A methionine, one of three on neighboring stretches of strand, lies among the loops and charged side chains of this site. The target is a DUF427 domain-containing protein from Alphaproteobacteria, possibly a single domain of it, and the binder is a 92-residue minibinder. All structures and binding outcomes here are computational estimates, and none has been measured.

Target sequence: MPTSDADDSGFPKLEGALRSPSNPNHLMVVRPVKRTIRVHVGGILIAQTQKALRVMEMGKSLYDPAIYVPATDVLATLDPVDKSTHCPLKGDASYVTFNGEEIGWTYDRPLEVSSQLAGHFAFWPDKIRITEGD

Starting binder: GAKEVVEKVMEKVKDKVPEKIADKVKEKLEKRIKKYFKNGLLDFDEDDEDDELEIDVYVEQALLLVPIVLKEKFSPEDRQKAKDFLIDLSKQ

Predicted structure:
Amino acid sequence: MPTSDADDSGFPKLEGALRSPSNPNHLMVVRPVKRTIRVHVGGILIAQTQKALRVMEMGKSLYDPAIYVPATDVLATLDPVDKSTHCPLKGDASYVTFNGEEIGWTYDRPLEVSSQLAGHFAFWPDKIRITEGD
Amino acid sequence: GAKEVVEKVMEKVKDKVPEKIADKVKEKLEKRIKKYFKNGLLDFDEDDEDDELEIDVYVEQALLLVPIVLKEKFSPEDRQKAKDFLIDLSKQ
């Protein structure tokens, strides 16, 4: 019978973390954001939600937290671009523009471990302004 | 003990945590790490007071580094010794 993980012995588990199937040190924690999230591009409100997710991810380094907004709470028309990338934790992403500028991405085909990210958009922090709370 | 782990985690995030909230982040992180070593679980679902939402985000982000700090500090054999040591320390 195969053993579990070589680095797991004597080591308390990190409960709630979602791990890449190909690299267990590539992991994230996904938390609901209980406060209202608003996303602006310039002065234009493009999304507003009380159901955002915050993703805290560790890859080769600790990534900045990212806010994921349900597609149903996006108010603007976001246009697709012909660009796709792959994340070994989150799956296949495609990218979107607003007024001709790429502002964010969505996981069209999330891995099963990341299935809760389906139907959400995340945004480049240097392209948008996010506010949290009323 | 738990404070030593906290210090090493805070060193890794020092450039991400604003100085004026760093002490509060360390305090909450230590509380979470003591529960982790006592109960064997690090619970990201523990919701609670929302009075310092910004601080809680930094604390949860810092918790991702705990396994890395433990792996850097201890070999697999030594991790069992450290686990037992930290458990004893958390039983004050």
């Amino acid at each position: 019978m195969p053993t579990s993980d070589a680095d797991d012995s004597g080591f308390p588990k990190l409960e709630g973390a979602l791990r890449s199937p190909s690299n267990p040190n590539h992991l994230m924690v996904v938390r609901p954001v209980k406060r209202t999230i608003r996303v602006h591009v310039g002065g234009i409100l493009i999304a507003q939600t009380q159901k955002a997710l915050r993703v805290m991810e560790m890859g080769k380094s600790l990534y900045d937290p990212a806010i994921y907004v349900p597609a149903t709470d996006v108010l603007a028309t976001l246009d697709p671009v012909d660009k796709s990338t792959h994340c070994p934790l989150k799956g296949d992403a495609s990218y979107v523009t607003f007024n001709g500028e790429e502002i964010g991405w969505t996981y069209d085909r999330p891995l099963e471990v990341s299935s809760q990210l389906a139907g959400h958009f995340a945004f480049w922090p240097d392209k948008i302004r996010i506010t949290e709370g009323d | 003990g738990a404070k030593e782990v906290v210090e090493k985690v805070m060193e890794k995030v020092k450039d991400k945590v604003p100085e004026k909230i760093a002490d509060k982040v360390k305090e909450k992180l230590e509380k979470r790490i003591k529960k982790y070593f006592k109960n064997g679980l690090l619970d990201f679902d523990e919701d609670d007071e929302d009075d310092e939402l910004e601080i809680d985000v930094y604390v949860e982000q810092a918790l991702l580094l705990v396994p890395i700090v433990l792996k850097e500090k201890f070999s697999p054999e030594d991790r069992q010794k450290a686990k037992d040591f930290l458990i004893d320390l958390s039983k004050q």

Each variant makes one change to the incumbent, the best design so far. The starting binder is the first incumbent, and the modelling cannot place it reliably on the target.

If you try D45->Y in a binder loop, what outcome for binding do you anticipate? Prediction: essentially no change. An aromatic ring replaces a negative charge, but neither version settles into a dependable pose, so there are no contacts to compare. D45 stays.

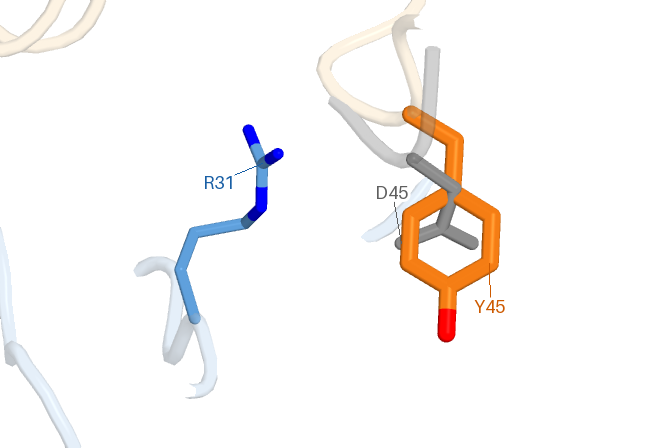
The binder change D45->Y near target R31, with the old side chain in gray, the new one in orange and target residues in blue. Only one of the repeated predictions is pictured each time, with dashes for its possible hydrogen bonds; the description keeps to bonds found in a majority of the models.

Is V57->A, in the binder's third helix, harmful or helpful to the complex? Prediction: harmful. Alanine suits a helix but offers less nonpolar surface than valine. That loss may matter, although the placement is uncertain both before and after.

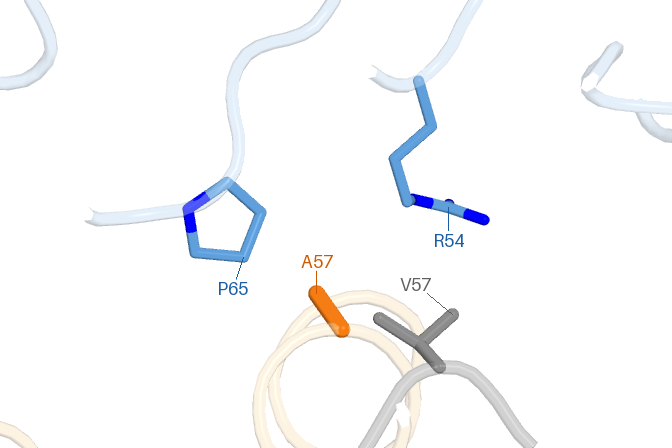
The binder change V57->A, shown with target R54 and P65.

Is the effect of V57->D on affinity enhancing, neutral or detrimental? Prediction: detrimental. Again there is no trustworthy pose. Aspartate and alanine both give up valine's greasy bulk, which suggests that this position benefits from it. The incumbent keeps V57.

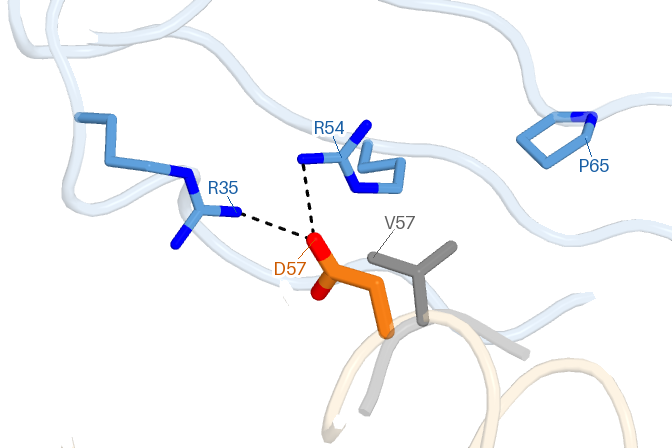
The binder change V57->D, shown with target R35, R54 and P65.

What verdict describes the binding consequence of Y36->L, in the binder's second helix? Prediction: decline. Leucine remains hydrophobic but lacks the ring and hydroxyl of tyrosine. With neither design docked convincingly, contacts cannot say which feature is missed.

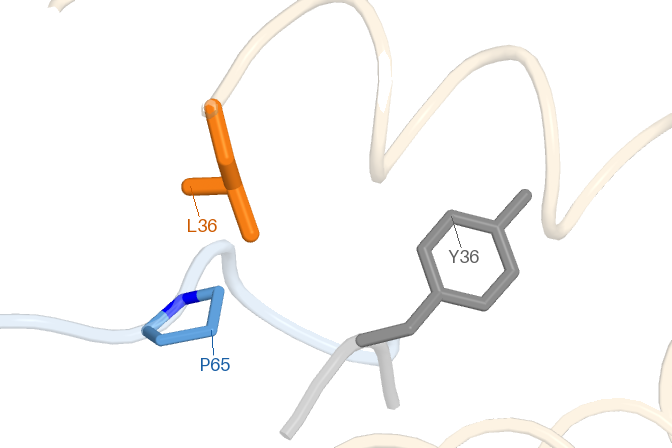
The binder change Y36->L beside target P65, with the old binder laid onto the new pose.

Is the L64->Q variant, altered in the third helix, worse at binding than the incumbent? Prediction: yes, worse. Glutamine puts a polar amide where leucine has only hydrocarbon. Burying an amide without hydrogen-bond partners is costly, but the unresolved pose leaves that explanation a guess.

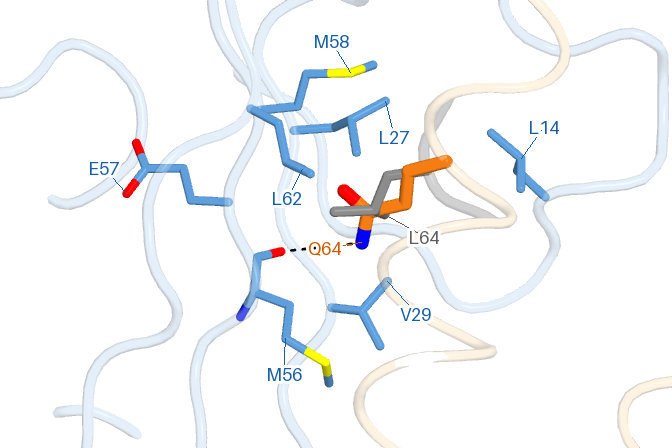
The binder change L64->Q among target L14, L27, V29, M56, E57, M58 and L62.

What do you expect for binding from L64->S? Prediction: a decline. Serine is both smaller and more polar than leucine, and this variant also lacks a reliable placement. Together with glutamine, it hints that binder position 64 prefers a nonpolar side chain.

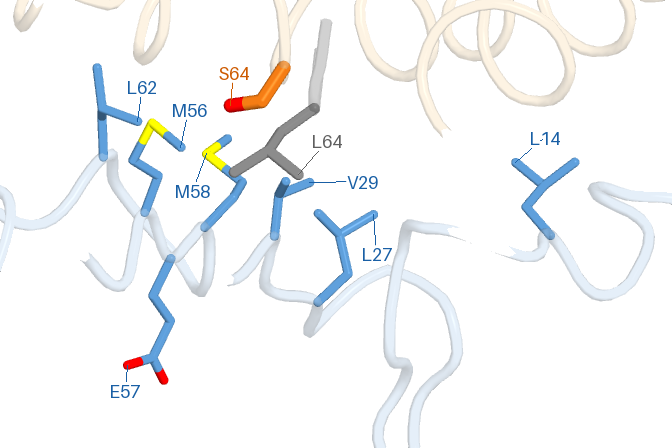
The binder change L64->S among target L14, L27, V29, M56, E57, M58 and L62.

Does F44->W, in a binder loop, harm or help the complex? Prediction: neither; it is roughly neutral. One aromatic side chain gives way to a larger one, and the docking stays ambiguous. The extra bulk brings no evident benefit, so F44 remains.

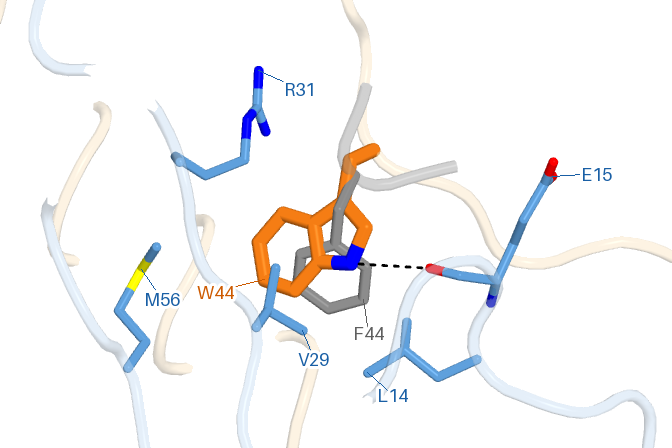
The binder change F44->W, shown with target L14, E15, V29, R31 and M56.

How would you classify the effect of L64->Y on affinity: enhancing, neutral or detrimental? Prediction: detrimental. There are still no dependable contacts to read. Since a large aromatic residue fails as the polar ones do, leucine's size and shape may matter along with its hydrophobicity.

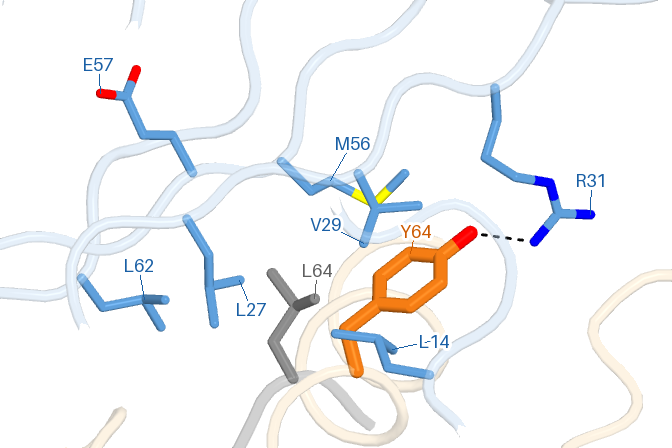
The binder change L64->Y among target L14, L27, V29, R31, M56, E57 and L62.

What does P67->M, in the third helix, do to binding? Prediction: decline. Proline usually disturbs a helix, so methionine might seem the safer choice. Perhaps the binder's shape relies on that disturbance, but neither model is settled enough to show it. P67 is kept.

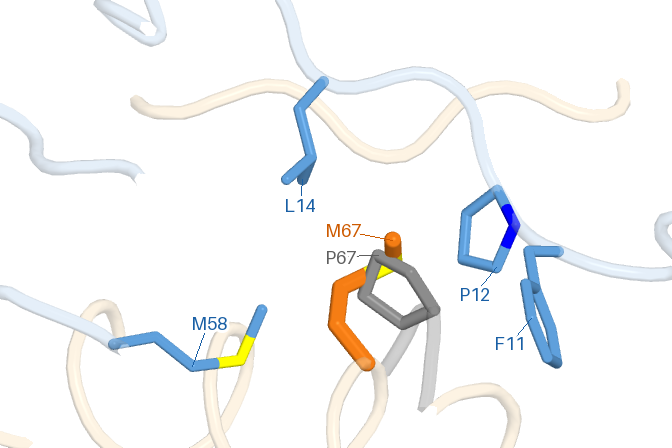
The binder change P67->M, shown with target F11, P12, L14 and M58.

Does the L53->M variant, also in the third helix, bind worse than the incumbent? Prediction: no, they are comparable. This variant does adopt a credible pose, with M53 resting against target K34 and R35, whose long side chains offer hydrocarbon beneath their charged tips. That brings no clear predicted gain, and the starting binder remains the incumbent.

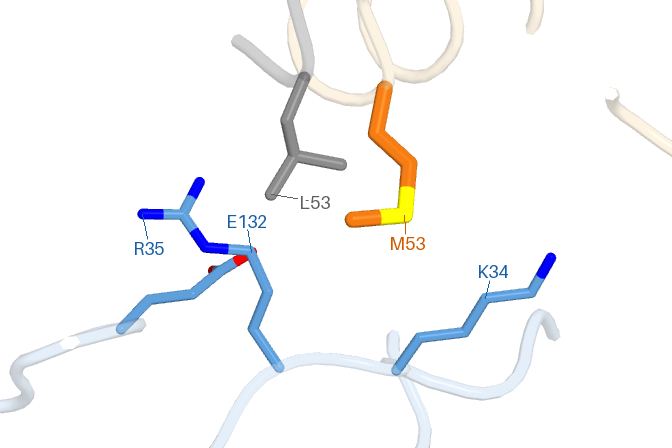
The binder change L53->M, shown with target K34, R35 and E132.

If you try E60->Y in the third helix, what outcome for binding do you anticipate? Prediction: a large improvement. The glutamate version has no reliable placement, whereas Y60 lies against target V29, R31 and M56 and hydrogen-bonds to R31.

Tyrosine plausibly suits this mixed strand surface because its ring can cover valine and methionine while its hydroxyl can engage a polar neighbor. Glutamate could complement the arginine's charge but would offer the nonpolar residues little. This variant becomes the incumbent, and Y60 is carried forward.

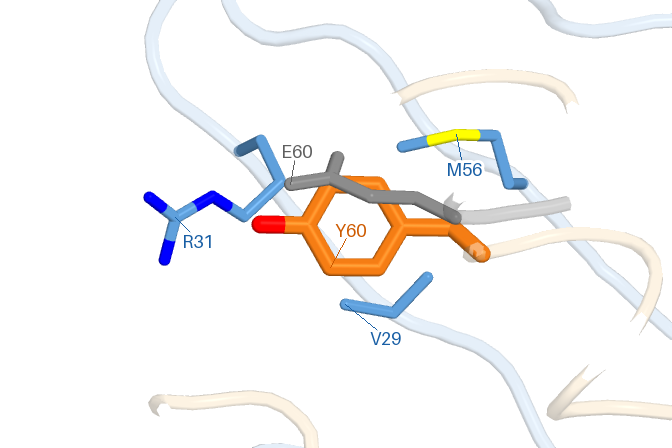
The binder change E60->Y, shown with target V29, R31 and M56.

Is L42->F, in a binder loop, harmful or helpful to the complex? Prediction: very harmful. In the incumbent, L42 nestles against target P12 and L14, and its backbone hydrogen-bonds to the backbone of target K13 and E15. With phenylalanine, the binder no longer docks reliably. A rigid ring may fit poorly where the two backbones come so close.

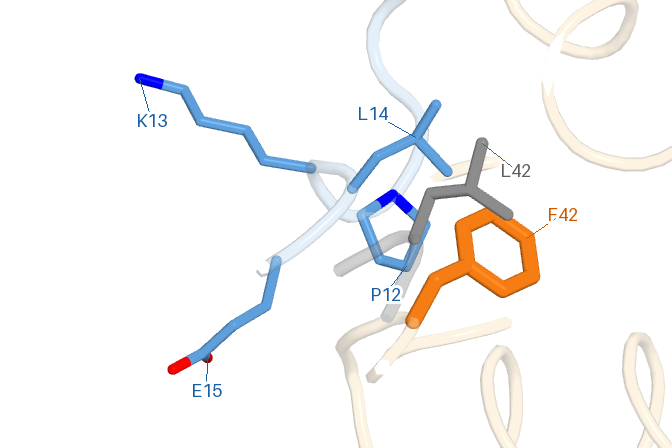
The binder change L42->F beside target P12, K13, L14 and E15.

Is L42->R enhancing, neutral or detrimental for affinity? Prediction: strongly detrimental. The well-defined pose is lost here too. Arginine brings length and charge to a spot where leucine meets nonpolar target residues. Both replacements are larger than leucine, so the likely lesson is that a snug side chain supports the backbone pairing. L42 stays.

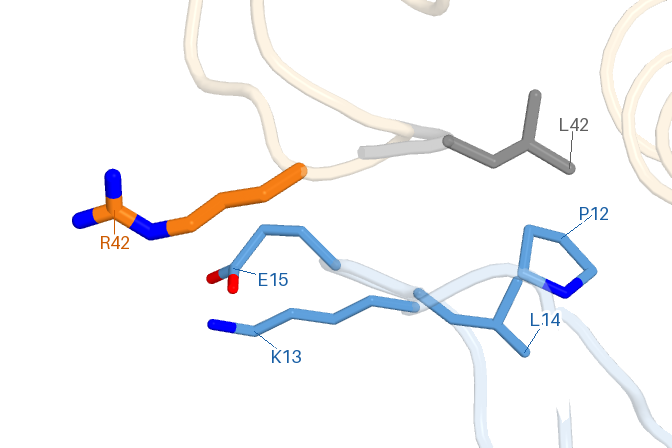
The binder change L42->R beside target P12, K13, L14 and E15, with the variant laid onto the earlier design's pose.

Which verdict sums up the binding consequence of L64->I? Prediction: decline, and a steep one. L64 contacts target L27, M28, V29, M56, E57 and L62. Isoleucine gives up M28 and E57, keeps the rest and picks up L14 and M58.

Other contacts shift as well. Binder F44 loses its backbone hydrogen bond to target E15 and its contact with G16, and binder L41 leaves target L14. Binder F44 and P67 now touch L14, and binder V57 reaches target P65. Isoleucine branches closer to the backbone than leucine, which may reseat the helix and disturb the loop pairing. As with the other replacements here, leucine's particular shape appears to count, and L64 is retained.

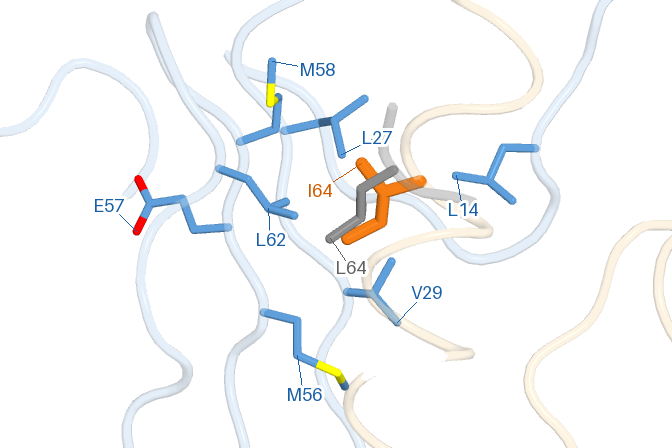
The binder change L64->I among target L14, L27, V29, M56, E57, M58 and L62.

Is the I68->P variant, altered in the third helix, worse at binding than the incumbent? Prediction: no, it is better. I68 leans on target N25, while P68 only grazes target M58. Elsewhere, binder L64 gains M58 and binder P67 gains target L27, although binder L42 loses target P12.

Since the new proline contributes so little contact, its benefit is probably indirect. It may adjust the helix so that its neighbors sit better on the hydrophobic strands. This variant becomes the incumbent, carrying both Y60 and P68.

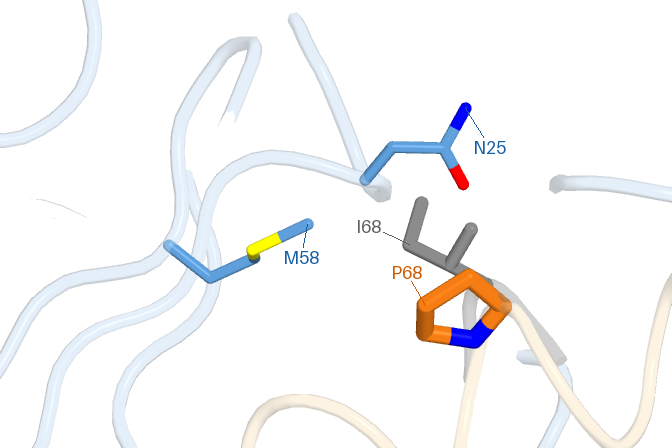
The binder change I68->P, shown with target N25 and M58.

What outcome for binding do you anticipate from Y60->H? Prediction: a decline. Y60 covers target V29, R31 and M56 and hydrogen-bonds to R31. With histidine the binder takes a different pose, and H60 meets target F11, P12, L14 and M58 instead. The shorter, more polar ring may be unable to combine packing and hydrogen bonding as tyrosine does. Y60 stays.

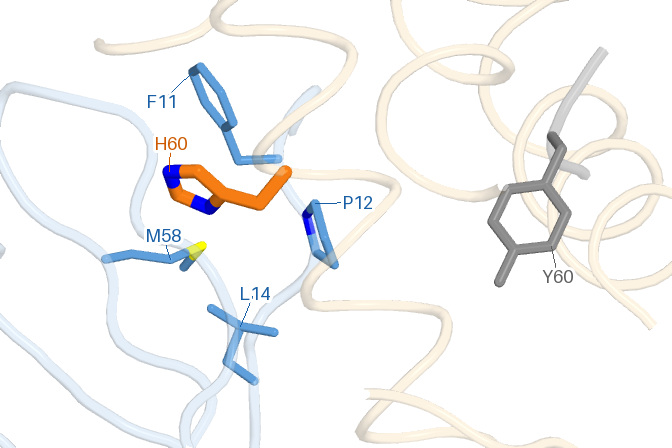
The binder change Y60->H with target F11, P12, L14 and M58, the old binder being laid onto the new pose.

The best design overall is E60->Y/I68->P. It has a confidently modelled interface and is predicted to bind far better than the starting binder.

Final binder: GAKEVVEKVMEKVKDKVPEKIADKVKEKLEKRIKKYFKNGLLDFDEDDEDDELEIDVYVYQALLLVPPVLKEKFSPEDRQKAKDFLIDLSKQ

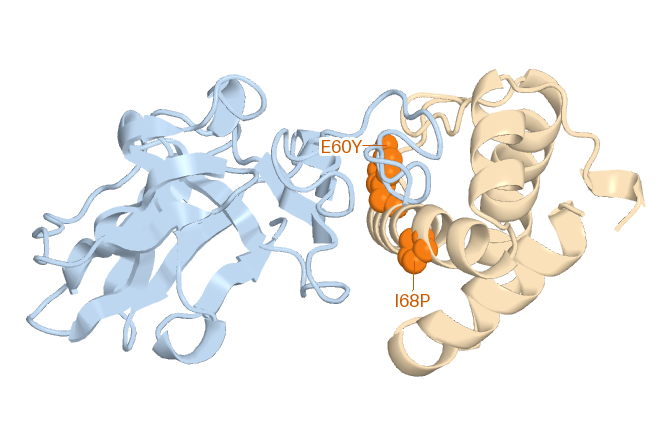
The whole final complex, with the target in pale blue, the binder in pale orange and the side chains that differ from the start as orange spheres.

For this target, the predictions favor a helix lying across the nonpolar strand surface, beside a loop that pairs with the target's backbone. In the helix, binder position 60 favors tyrosine, which reaches target V29 and M56 while hydrogen-bonding to R31. Position 64 favors leucine, set among target L27, M28, V29, M56, E57, M58 and L62. In the loop, position 42 favors leucine against target L14, with the backbones of binder L42 and F44 bonding to the target's K13 to E15 stretch.

The predictions also support valine at binder position 57, against target R54 and M56, tyrosine at 36, against target P12, and prolines at 67 and 68. Around this core, the final model has salt bridges from binder D45 to target R31 and from binder D51 to target K34. D45 also lies near the like-charged target E15, and the value of these charge pairs is not established.

The changes predicted to hurt are larger side chains at binder position 42, polar, aromatic or beta-branched ones at 64, alanine or aspartate at 57, leucine at 36, methionine at 67, and histidine or glutamate at 60. Even a swap as conservative as leucine to isoleucine can be costly in these models, so the fit of a side chain deserves as much attention as its chemical class.